The target is ribosomal RNA large subunit methyltransferase E from Desulfobacterales. Its binding site combines a helical surface with neighboring loops and presents both nonpolar and charged side chains.

Target sequence: MKYSTNKNNKWEDHYARKARQEKYPARSVYKLKEIQEKFKPIQKGQRILDLGCAPGSWLMYAAEEVGPSGKVVGIDIMPVTVTLPKNAMAYEADAFAMDDQAPFLGEIKYHVVMSDMAPSTTGNKHVDSARSYNLSEAAFFVARKALMTDGVFICKIFQGEDFERFMNLIKASYTKYKLFRPKSTRKESREIYVIGFGKKDESPENGTETITGGNEYVGS

The starting design is a minibinder of 87 residues: DDDDLDDLSDEELADALPLNALTLFGPRALAAARRAIAERPEEFLAVGRRIVRQYRRAARRGDADGKFRAKQALYRFFRRELGVVLQ

Computed backbone of the complex, before any changes:
Amino acid sequence: MKYSTNKNNKWEDHYARKARQEKYPARSVYKLKEIQEKFKPIQKGQRILDLGCAPGSWLMYAAEEVGPSGKVVGIDIMPVTVTLPKNAMAYEADAFAMDDQAPFLGEIKYHVVMSDMAPSTTGNKHVDSARSYNLSEAAFFVARKALMTDGVFICKIFQGEDFERFMNLIKASYTKYKLFRPKSTRKESREIYVIGFGKKDESPENGTETITGGNEYVGS
Amino acid sequence: DDDDLDDLSDEELADALPLNALTLFGPRALAAARRAIAERPEEFLAVGRRIVRQYRRAARRGDADGKFRAKQALYRFFRRELGVVLQ
Repeated sequence: MKYSTNKNNKWEDHYARKARQEKYPARSVYKLKEIQEKFKPIQKGQRILDLGCAPGSWLMYAAEEVGPSGKVVGIDIMPVTVTLPKNAMAYEADAFAMDDQAPFLGEIKYHVVMSDMAPSTTGNKHVDSARSYNLSEAAFFVARKALMTDGVFICKIFQGEDFERFMNLIKASYTKYKLFRPKSTRKESREIYVIGFGKKDESPENGTETITGGNEYVGS
Repeated sequence: DDDDLDDLSDEELADALPLNALTLFGPRALAAARRAIAERPEEFLAVGRRIVRQYRRAARRGDADGKFRAKQALYRFFRRELGVVLQ
């Protein structure tokens, strides 16, 4: 068997080639690197939750950035098969189905929650946008439980009909936000990243009274 | 006074459910769910009415967490039914 290192294949995606050279499982790592370079949401010693972590590129990079005193926990319905650093681990789990009793959501709070979850595309952009919104919404509510106050949320979403609804969730829960489209994003992609900064204390109420004193004096 | 859920037709109930959560299932899984509903319509209607009540109460209060929990309840119920069939 012969191995040939064909260089200068001009239509090979630059970022796919770079990921292979740097031994990342997937090119998606360069999207997180660009976010880190611009906003620096990841800092040494942090605990990070990675939703949709397979095949592990974001786990590996985040584990390096937080250093040995930090920790990165990943969740995906697909297994992570690459060898992870000692400060990173992955659970097979469905982020949409998780309850408050999941071991990685319990009493431990995270400095950063990040999600690169995206649906398998169907080719129908309305269906694909709705599926993307559902994953992004799940990530948002996981982050609402898992993030500490002042924590950072990073989330992929496809631009589409539900984008404004998603942004309303972000505005209600974070003191500021940024929209970011990495240079490594393929030109035909409708994806964008929302970065929420300064996670507010838990939403003031999950029980706003719907009544305000009906003044009924007539019983029966 | 605004919710007489026992009077909803199946179509009206389906329109009231947070069904966008079900877009996470593929067409084979949705077909299995349709068969399960046809086999046990009273059980699925009872669950559906509880979820609609939960969702509407949360929506009236502006309770985003409560709305999402109703969507999760719908998703977990169908995942349980579909998971058994799909395995």

All structures and binding outcomes described here are computed rather than measured in a laboratory.

Helix 1 of the starting binder lies against target Phe96, Arg131, Asn134 and Leu135. Helix 4 runs from target Phe141 and Arg144 to the loop containing target Asp94 through Met98. Each design is made from, and compared with, the best so far, called the reference. The starting design is the first reference.

The first design carries Leu24Lys in helix 1. Predicted affinity for the target is reduced. Binder Leu24 rests against target Phe96, Asn134 and Leu135, whereas the lysine variant cannot be placed reliably. A likely explanation is that a side chain that prefers water fits poorly against the aromatic and aliphatic groups here. Leucine is retained.

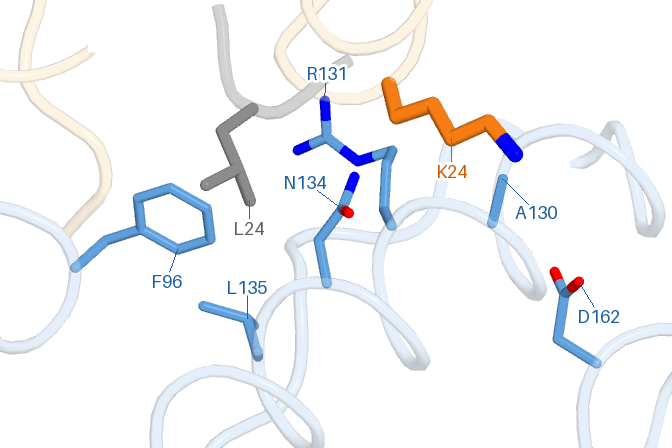
Leu24Lys is overlaid on the reference pose, with the old side chain gray, the new one orange, and target residues including Phe96, Asn134 and Leu135 blue. Here and below, any dashes link polar atoms that lie close in one sampled model; a bond that most other predictions lack is treated as absent in the text.

After Lys71Arg and Arg79Met, both in helix 4, the binder is predicted to hold the target more loosely than the reference does. Binder Lys71 forms a hydrogen bond to target Asn134 and a salt bridge to target Glu137, while binder Arg79 pairs with target Asp94. The variant has no dependable pose. Methionine cannot form a salt bridge, and arginine presents its charge with a different geometry from lysine, so either substitution could be responsible.

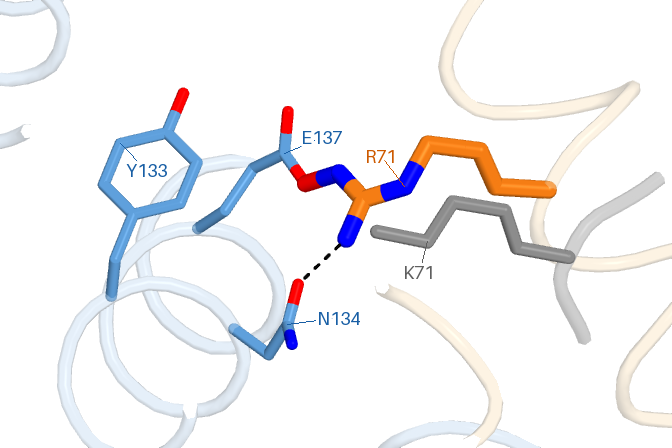
Lys71Arg is shown with target Tyr133, Asn134 and Glu137.

With Phe68Asp in helix 4, modelled binding deteriorates sharply. The ring of binder Phe68 sits among target Phe96, Glu137, Ala138 and Phe141, and without it no reliable complex emerges. Aspartate probably fails both by giving up the broad nonpolar surface and by bringing a negative charge toward the target glutamate.

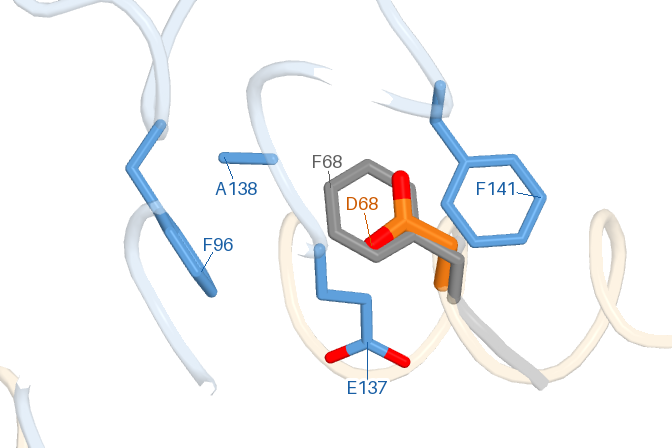
Phe68Asp is overlaid on the reference pose among target Phe96, Glu137, Ala138 and Phe141.

Arg61Ser, in helix 3, leaves predicted affinity essentially unchanged. Binder Arg61 only grazes target Thr208, and serine makes no persistent contact. The position appears to contribute little to the interface, and the reference stays as it is.

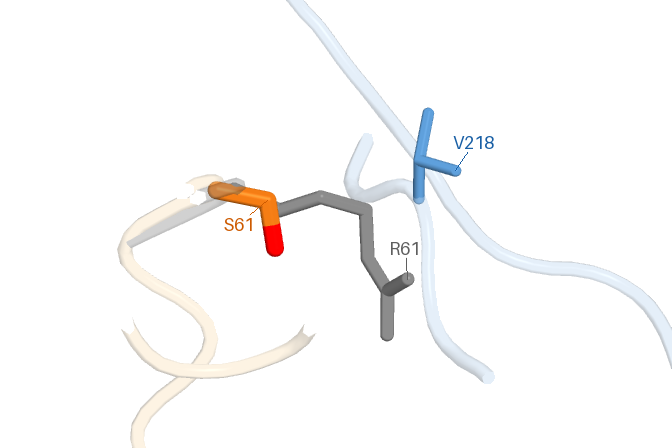
Arg61Ser is shown near target Val218, with the old binder overlaid on the new pose.

After Ala21Ser in helix 1, the binder is expected to hold on about as tightly as the reference does. The pose shifts, but serine lies against target Phe96 just as alanine does. The two side chains are similarly small, which may explain why the added hydroxyl is tolerated. The substitution is not carried forward.

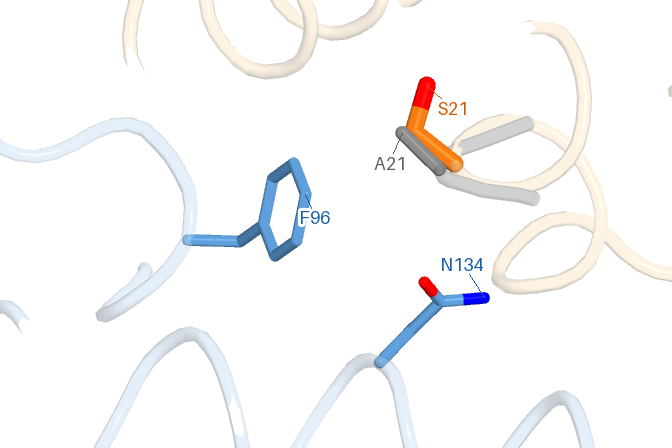
Ala21Ser is shown with target Phe96 and Asn134.

With Leu86Arg, in the loop at the binder's C terminus, predicted binding improves. Leucine has no lasting contact with the target, whereas arginine lies against target Ile77 and Asp94 and forms a salt bridge with the latter. Fuller engagement of this patch plausibly helps, although the pose also moves, so the gain cannot be assigned to charge alone. This design becomes the reference.

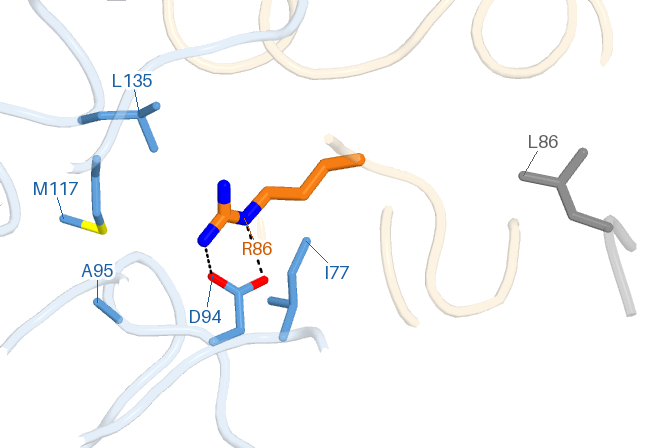
Leu86Arg is shown near target Ile77, Asp94 and Leu135, with the old binder overlaid on the new pose.

The next design combines Asn20Ser in helix 1 with Arg76Trp in helix 4. Computed affinity is greatly reduced. In the reference, the backbone of binder Asn20 forms a hydrogen bond to target Asn134, while binder Arg76 touches target Ala97 and bonds to its backbone. The variant cannot be positioned with confidence. A bulky indole may be a poor replacement for flexible arginine beside this loop, but its effect cannot be separated from that of the serine.

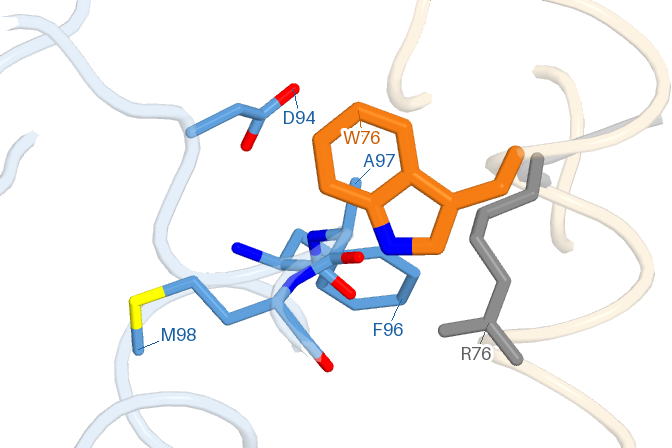
Arg76Trp is overlaid on the reference pose beside target Asp94, Phe96, Ala97 and Met98.

After Arg86Asn, the modelled binder holds the target more loosely than the reference does. The contact with target Ile77 and the salt bridge to target Asp94 disappear, and asparagine finds no stable partner. Its short side chain presumably leaves this patch less engaged. Arginine is retained.

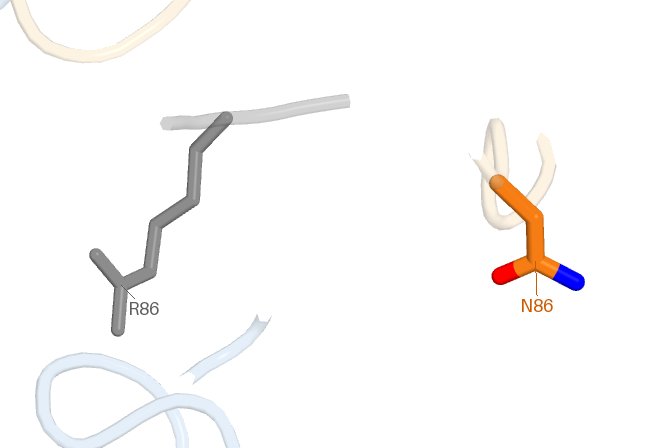
Arg86Asn is shown with the old binder overlaid on the new pose and no target residue close enough to draw.

With Leu24His, predicted binding deteriorates severely. Binder Leu24 now fits against target Phe96, Arg131, Asn134 and Leu135, and the histidine variant yields no trustworthy arrangement. Taken with the lysine result, this suggests that the site favors a nonpolar side chain of leucine's shape over either a polar ring or a charged chain.

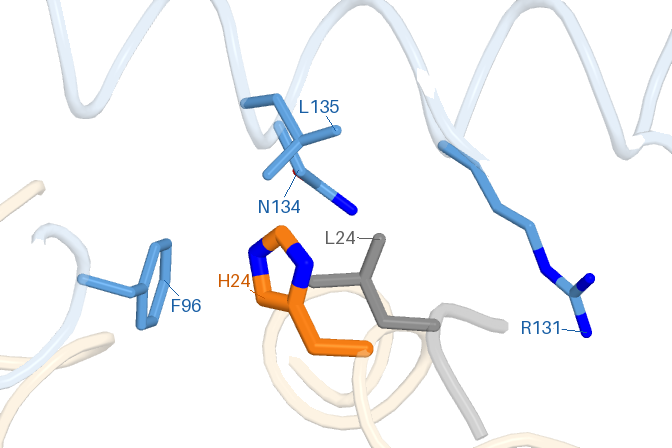
Leu24His is shown with target Phe96, Arg131, Asn134 and Leu135.

After Arg86Pro, predicted affinity is about the same. Proline loses the salt bridge and only brushes target Ile77 and Asp94, but binder Arg79 gains close contact with that aspartate. This may compensate, which would distinguish proline from asparagine. A positive charge at binder position 86 therefore seems not to be essential, although the reference keeps its arginine.

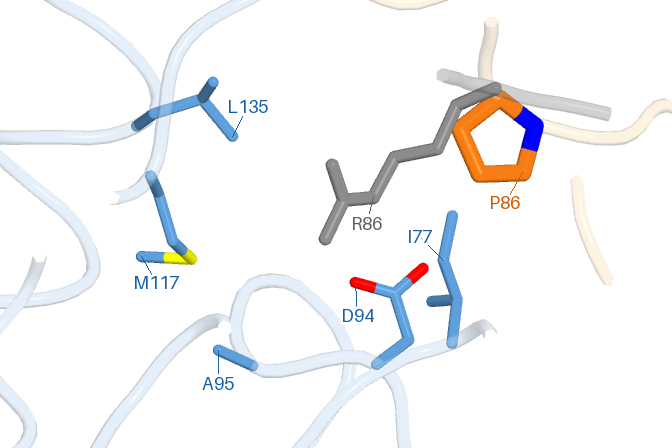
Arg86Pro is shown with target Ile77, Asp94 and Leu135.

After Tyr75Phe in helix 4, the binder is predicted to hold on far more loosely than the reference does. Binder Tyr75 lies across target Asp94, Phe96 and Ala97 and forms a hydrogen bond to the aspartate. Phenylalanine lacks only the hydroxyl, yet the variant has no reliable pose. The hydrogen bond is thus likely to be important, and a substitution that looks conservative can remove just the group a site depends on.

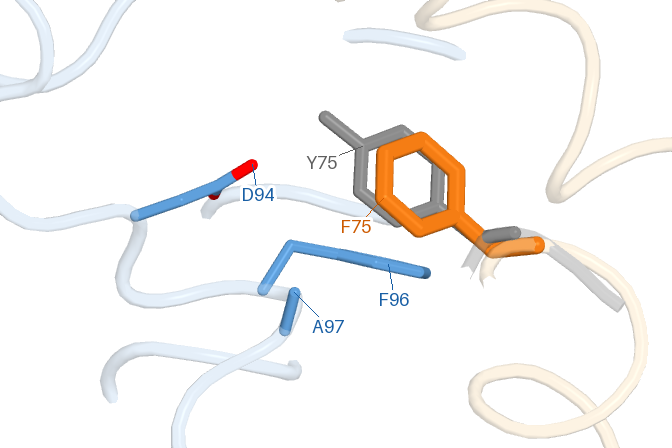
Tyr75Phe is shown with target Asp94, Phe96 and Ala97.

With Gln72Arg in helix 4, computed binding remains comparable. Binder Gln72 forms hydrogen bonds to the backbone of target Phe96 and Met98. In a shifted pose, arginine keeps the bond to target Met98, rests against target Phe96 and Ala97, and makes a salt bridge to target Asp100. The new contacts may simply offset the lost bond, and glutamine is retained.

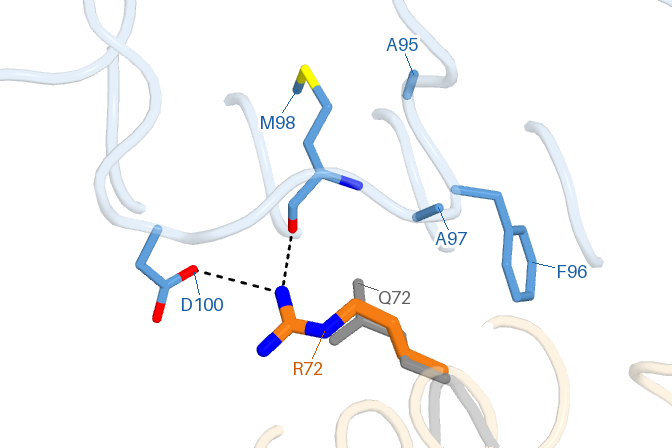
Gln72Arg is shown with target Phe96, Ala97, Met98 and Asp100.

Tyr75Arg greatly reduces predicted affinity. No convincing pose is found to replace the one in which binder Tyr75 meets target Asp94, Phe96 and Ala97. Arginine could in principle pair with the aspartate, but opposite charge appears insufficient. Both substitutions at this position suggest a need for the aromatic ring and its hydroxyl together.

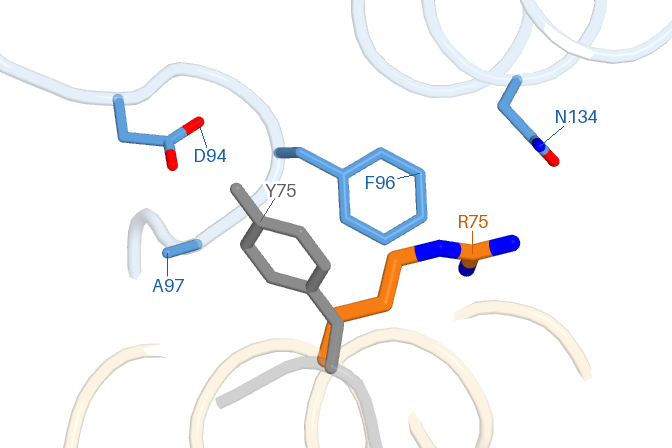
Tyr75Arg is overlaid on the reference pose near target Asp94, Phe96, Ala97 and Asn134.

After Asp65Trp in helix 4, the binder is expected to hold the target about as tightly as the reference does. Binder Asp65 touches target Phe141 in this reference, and tryptophan reaches both that ring and target Lys145 as the pose adjusts. There seems to be room for a large side chain but no net benefit from it, so aspartate stays.

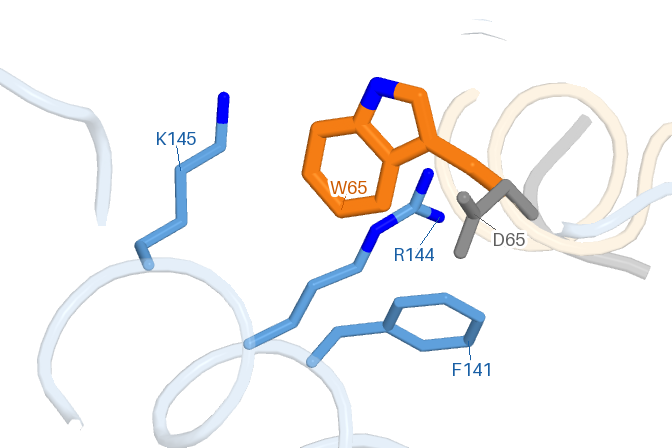
Asp65Trp is shown with target Phe141, Arg144 and Lys145.

With Thr23Leu in helix 1 and Ala64Leu in helix 4, predicted binding improves. Binder position 23 keeps its backbone hydrogen bond to target Arg131. Binder Ala64 scarcely reaches target Phe141 and Leu169, whereas leucine packs against both, and the backbone of binder Gln87 gains a hydrogen bond to target Arg131. Better nonpolar packing is a reasonable explanation, but neither substitution is tested alone. Both pass into the new reference.

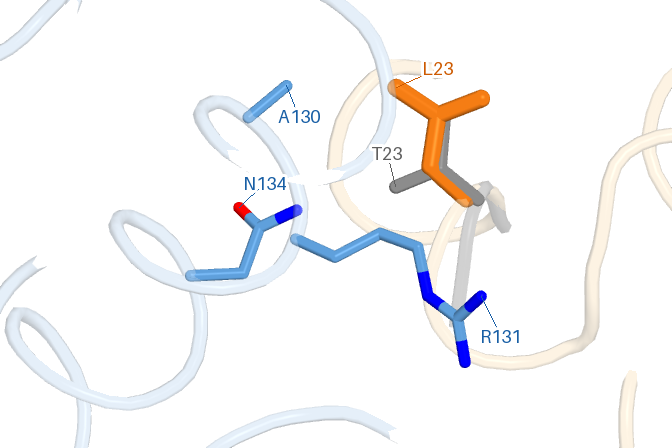
Thr23Leu is shown with target Ala130, Arg131 and Asn134.

Asp65Tyr and Arg76Tyr together, both in helix 4, reduce computed affinity. Binder Tyr65 still touches target Phe141 but lacks the salt bridge that aspartate makes to target Arg144 in this reference. Binder Tyr76 loses the arginine's contact with target Ala97 and its hydrogen bonds to the backbone of target Ala97 and Met98. Elsewhere, binder Leu64 leaves target Phe141, and binder Gln72 loses its bond to target Met98. The earlier tolerance of tryptophan at position 65 casts suspicion on position 76, without isolating it. Neither substitution is kept.

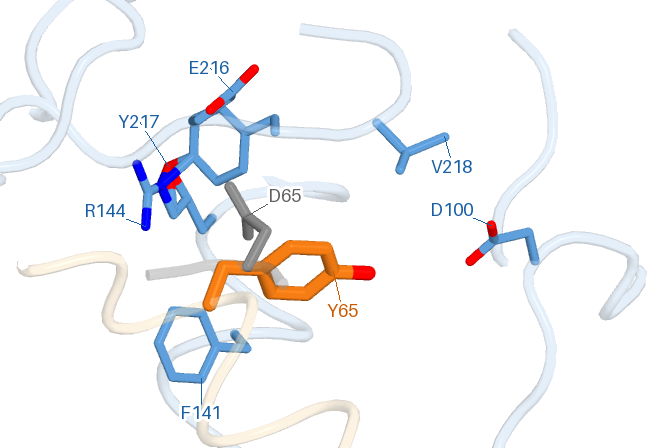
Asp65Tyr is shown with target residues including Asp100, Phe141 and Arg144.

After Gln72Arg and Arg86Gln, the modelled binder holds on about as tightly as the reference does. Binder Arg72 gives up the glutamine's hydrogen bonds to the target backbone, lies against target Phe96 and Ala97, and pairs with target Asp100. Binder Gln86 still touches target Ile77, loses target Leu135, and replaces the salt bridge to target Asp94 with a hydrogen bond. These exchanges appear roughly neutral, and the reference stands.

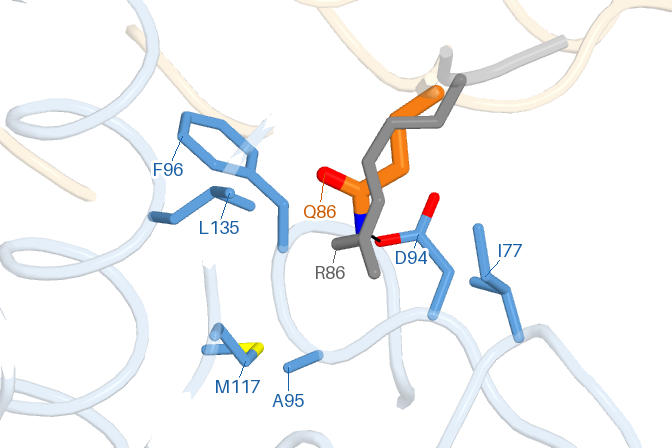
Arg86Gln is shown with target Ile77, Asp94, Phe96 and Leu135.

Ala16Val, in helix 1, greatly improves predicted affinity. Neither alanine nor valine makes sustained contact with the target, so direct contacts do not explain the result. The pose shifts, however, bringing binder Leu22 against target Val127 and binder Leu23 against target Val127 and Ala130. Binder Ala21 leaves target Phe96, and the backbone hydrogen bonds from binder Asn20 to target Asn134 and from binder Leu23 to target Arg131 are lost. Valine may act indirectly, changing how helix 1 presents its leucines. The substitution is kept.

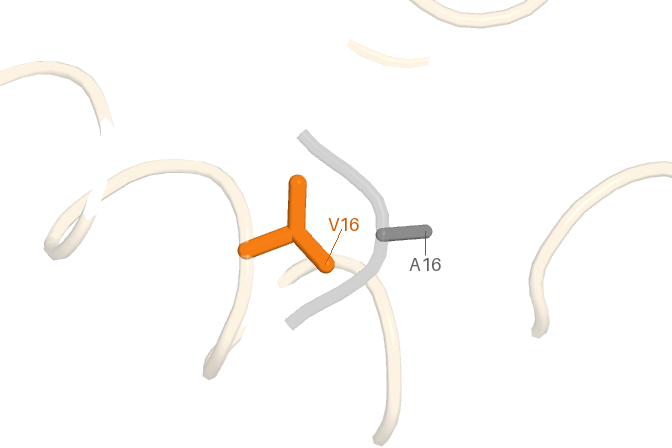
Ala16Val is shown with the old binder overlaid on the new pose and no target residue within drawing distance.

This last design is the best of the series. It carries Ala16Val, Thr23Leu, Ala64Leu and Leu86Arg, has a confidently modelled interface, and is predicted to bind far better than the starting design.

Final sequence: DDDDLDDLSDEELADVLPLNALLLFGPRALAAARRAIAERPEEFLAVGRRIVRQYRRAARRGDLDGKFRAKQALYRFFRRELGVVRQ

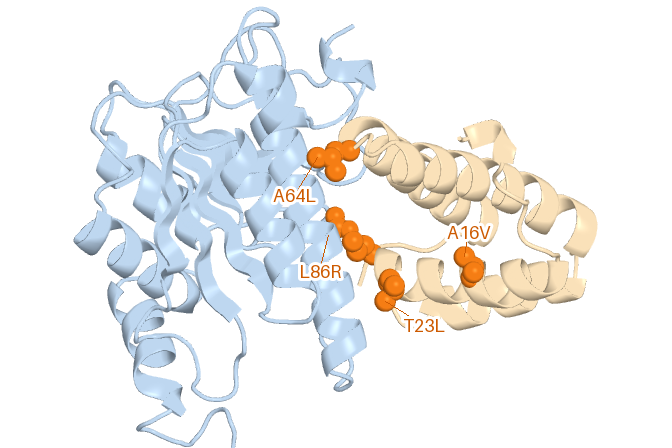
The final complex is shown with the target pale blue, the binder pale orange, and the side chains that differ from the start as orange spheres.

For this target, the predictions favor nonpolar packing around target Phe96, bordered by well-placed polar groups. The binder positions with the clearest support are 24, a leucine against target Phe96 and Asn134; 68, a phenylalanine between target Phe96 and Phe141; and 75, a tyrosine whose hydroxyl reaches target Asp94. On the less direct evidence of paired substitutions, they favor keeping binder Lys71 for target Asn134 and Glu137, binder Arg76 for target Ala97, and binder Arg79 for target Asp94.

Around this center, the predictions favor valine at binder position 16, leucines at 22 and 23 facing target Val127, and leucine at 64 facing target Leu169. Arginine suits binder position 86, although proline does comparably. The single substitutions tried at binder positions 21, 61, 65 and 72 make little difference. The changes to avoid are polar or charged residues at binder positions 24 and 68, loss of the tyrosine at 75, asparagine at 86 and, more tentatively, a large aromatic residue at 76.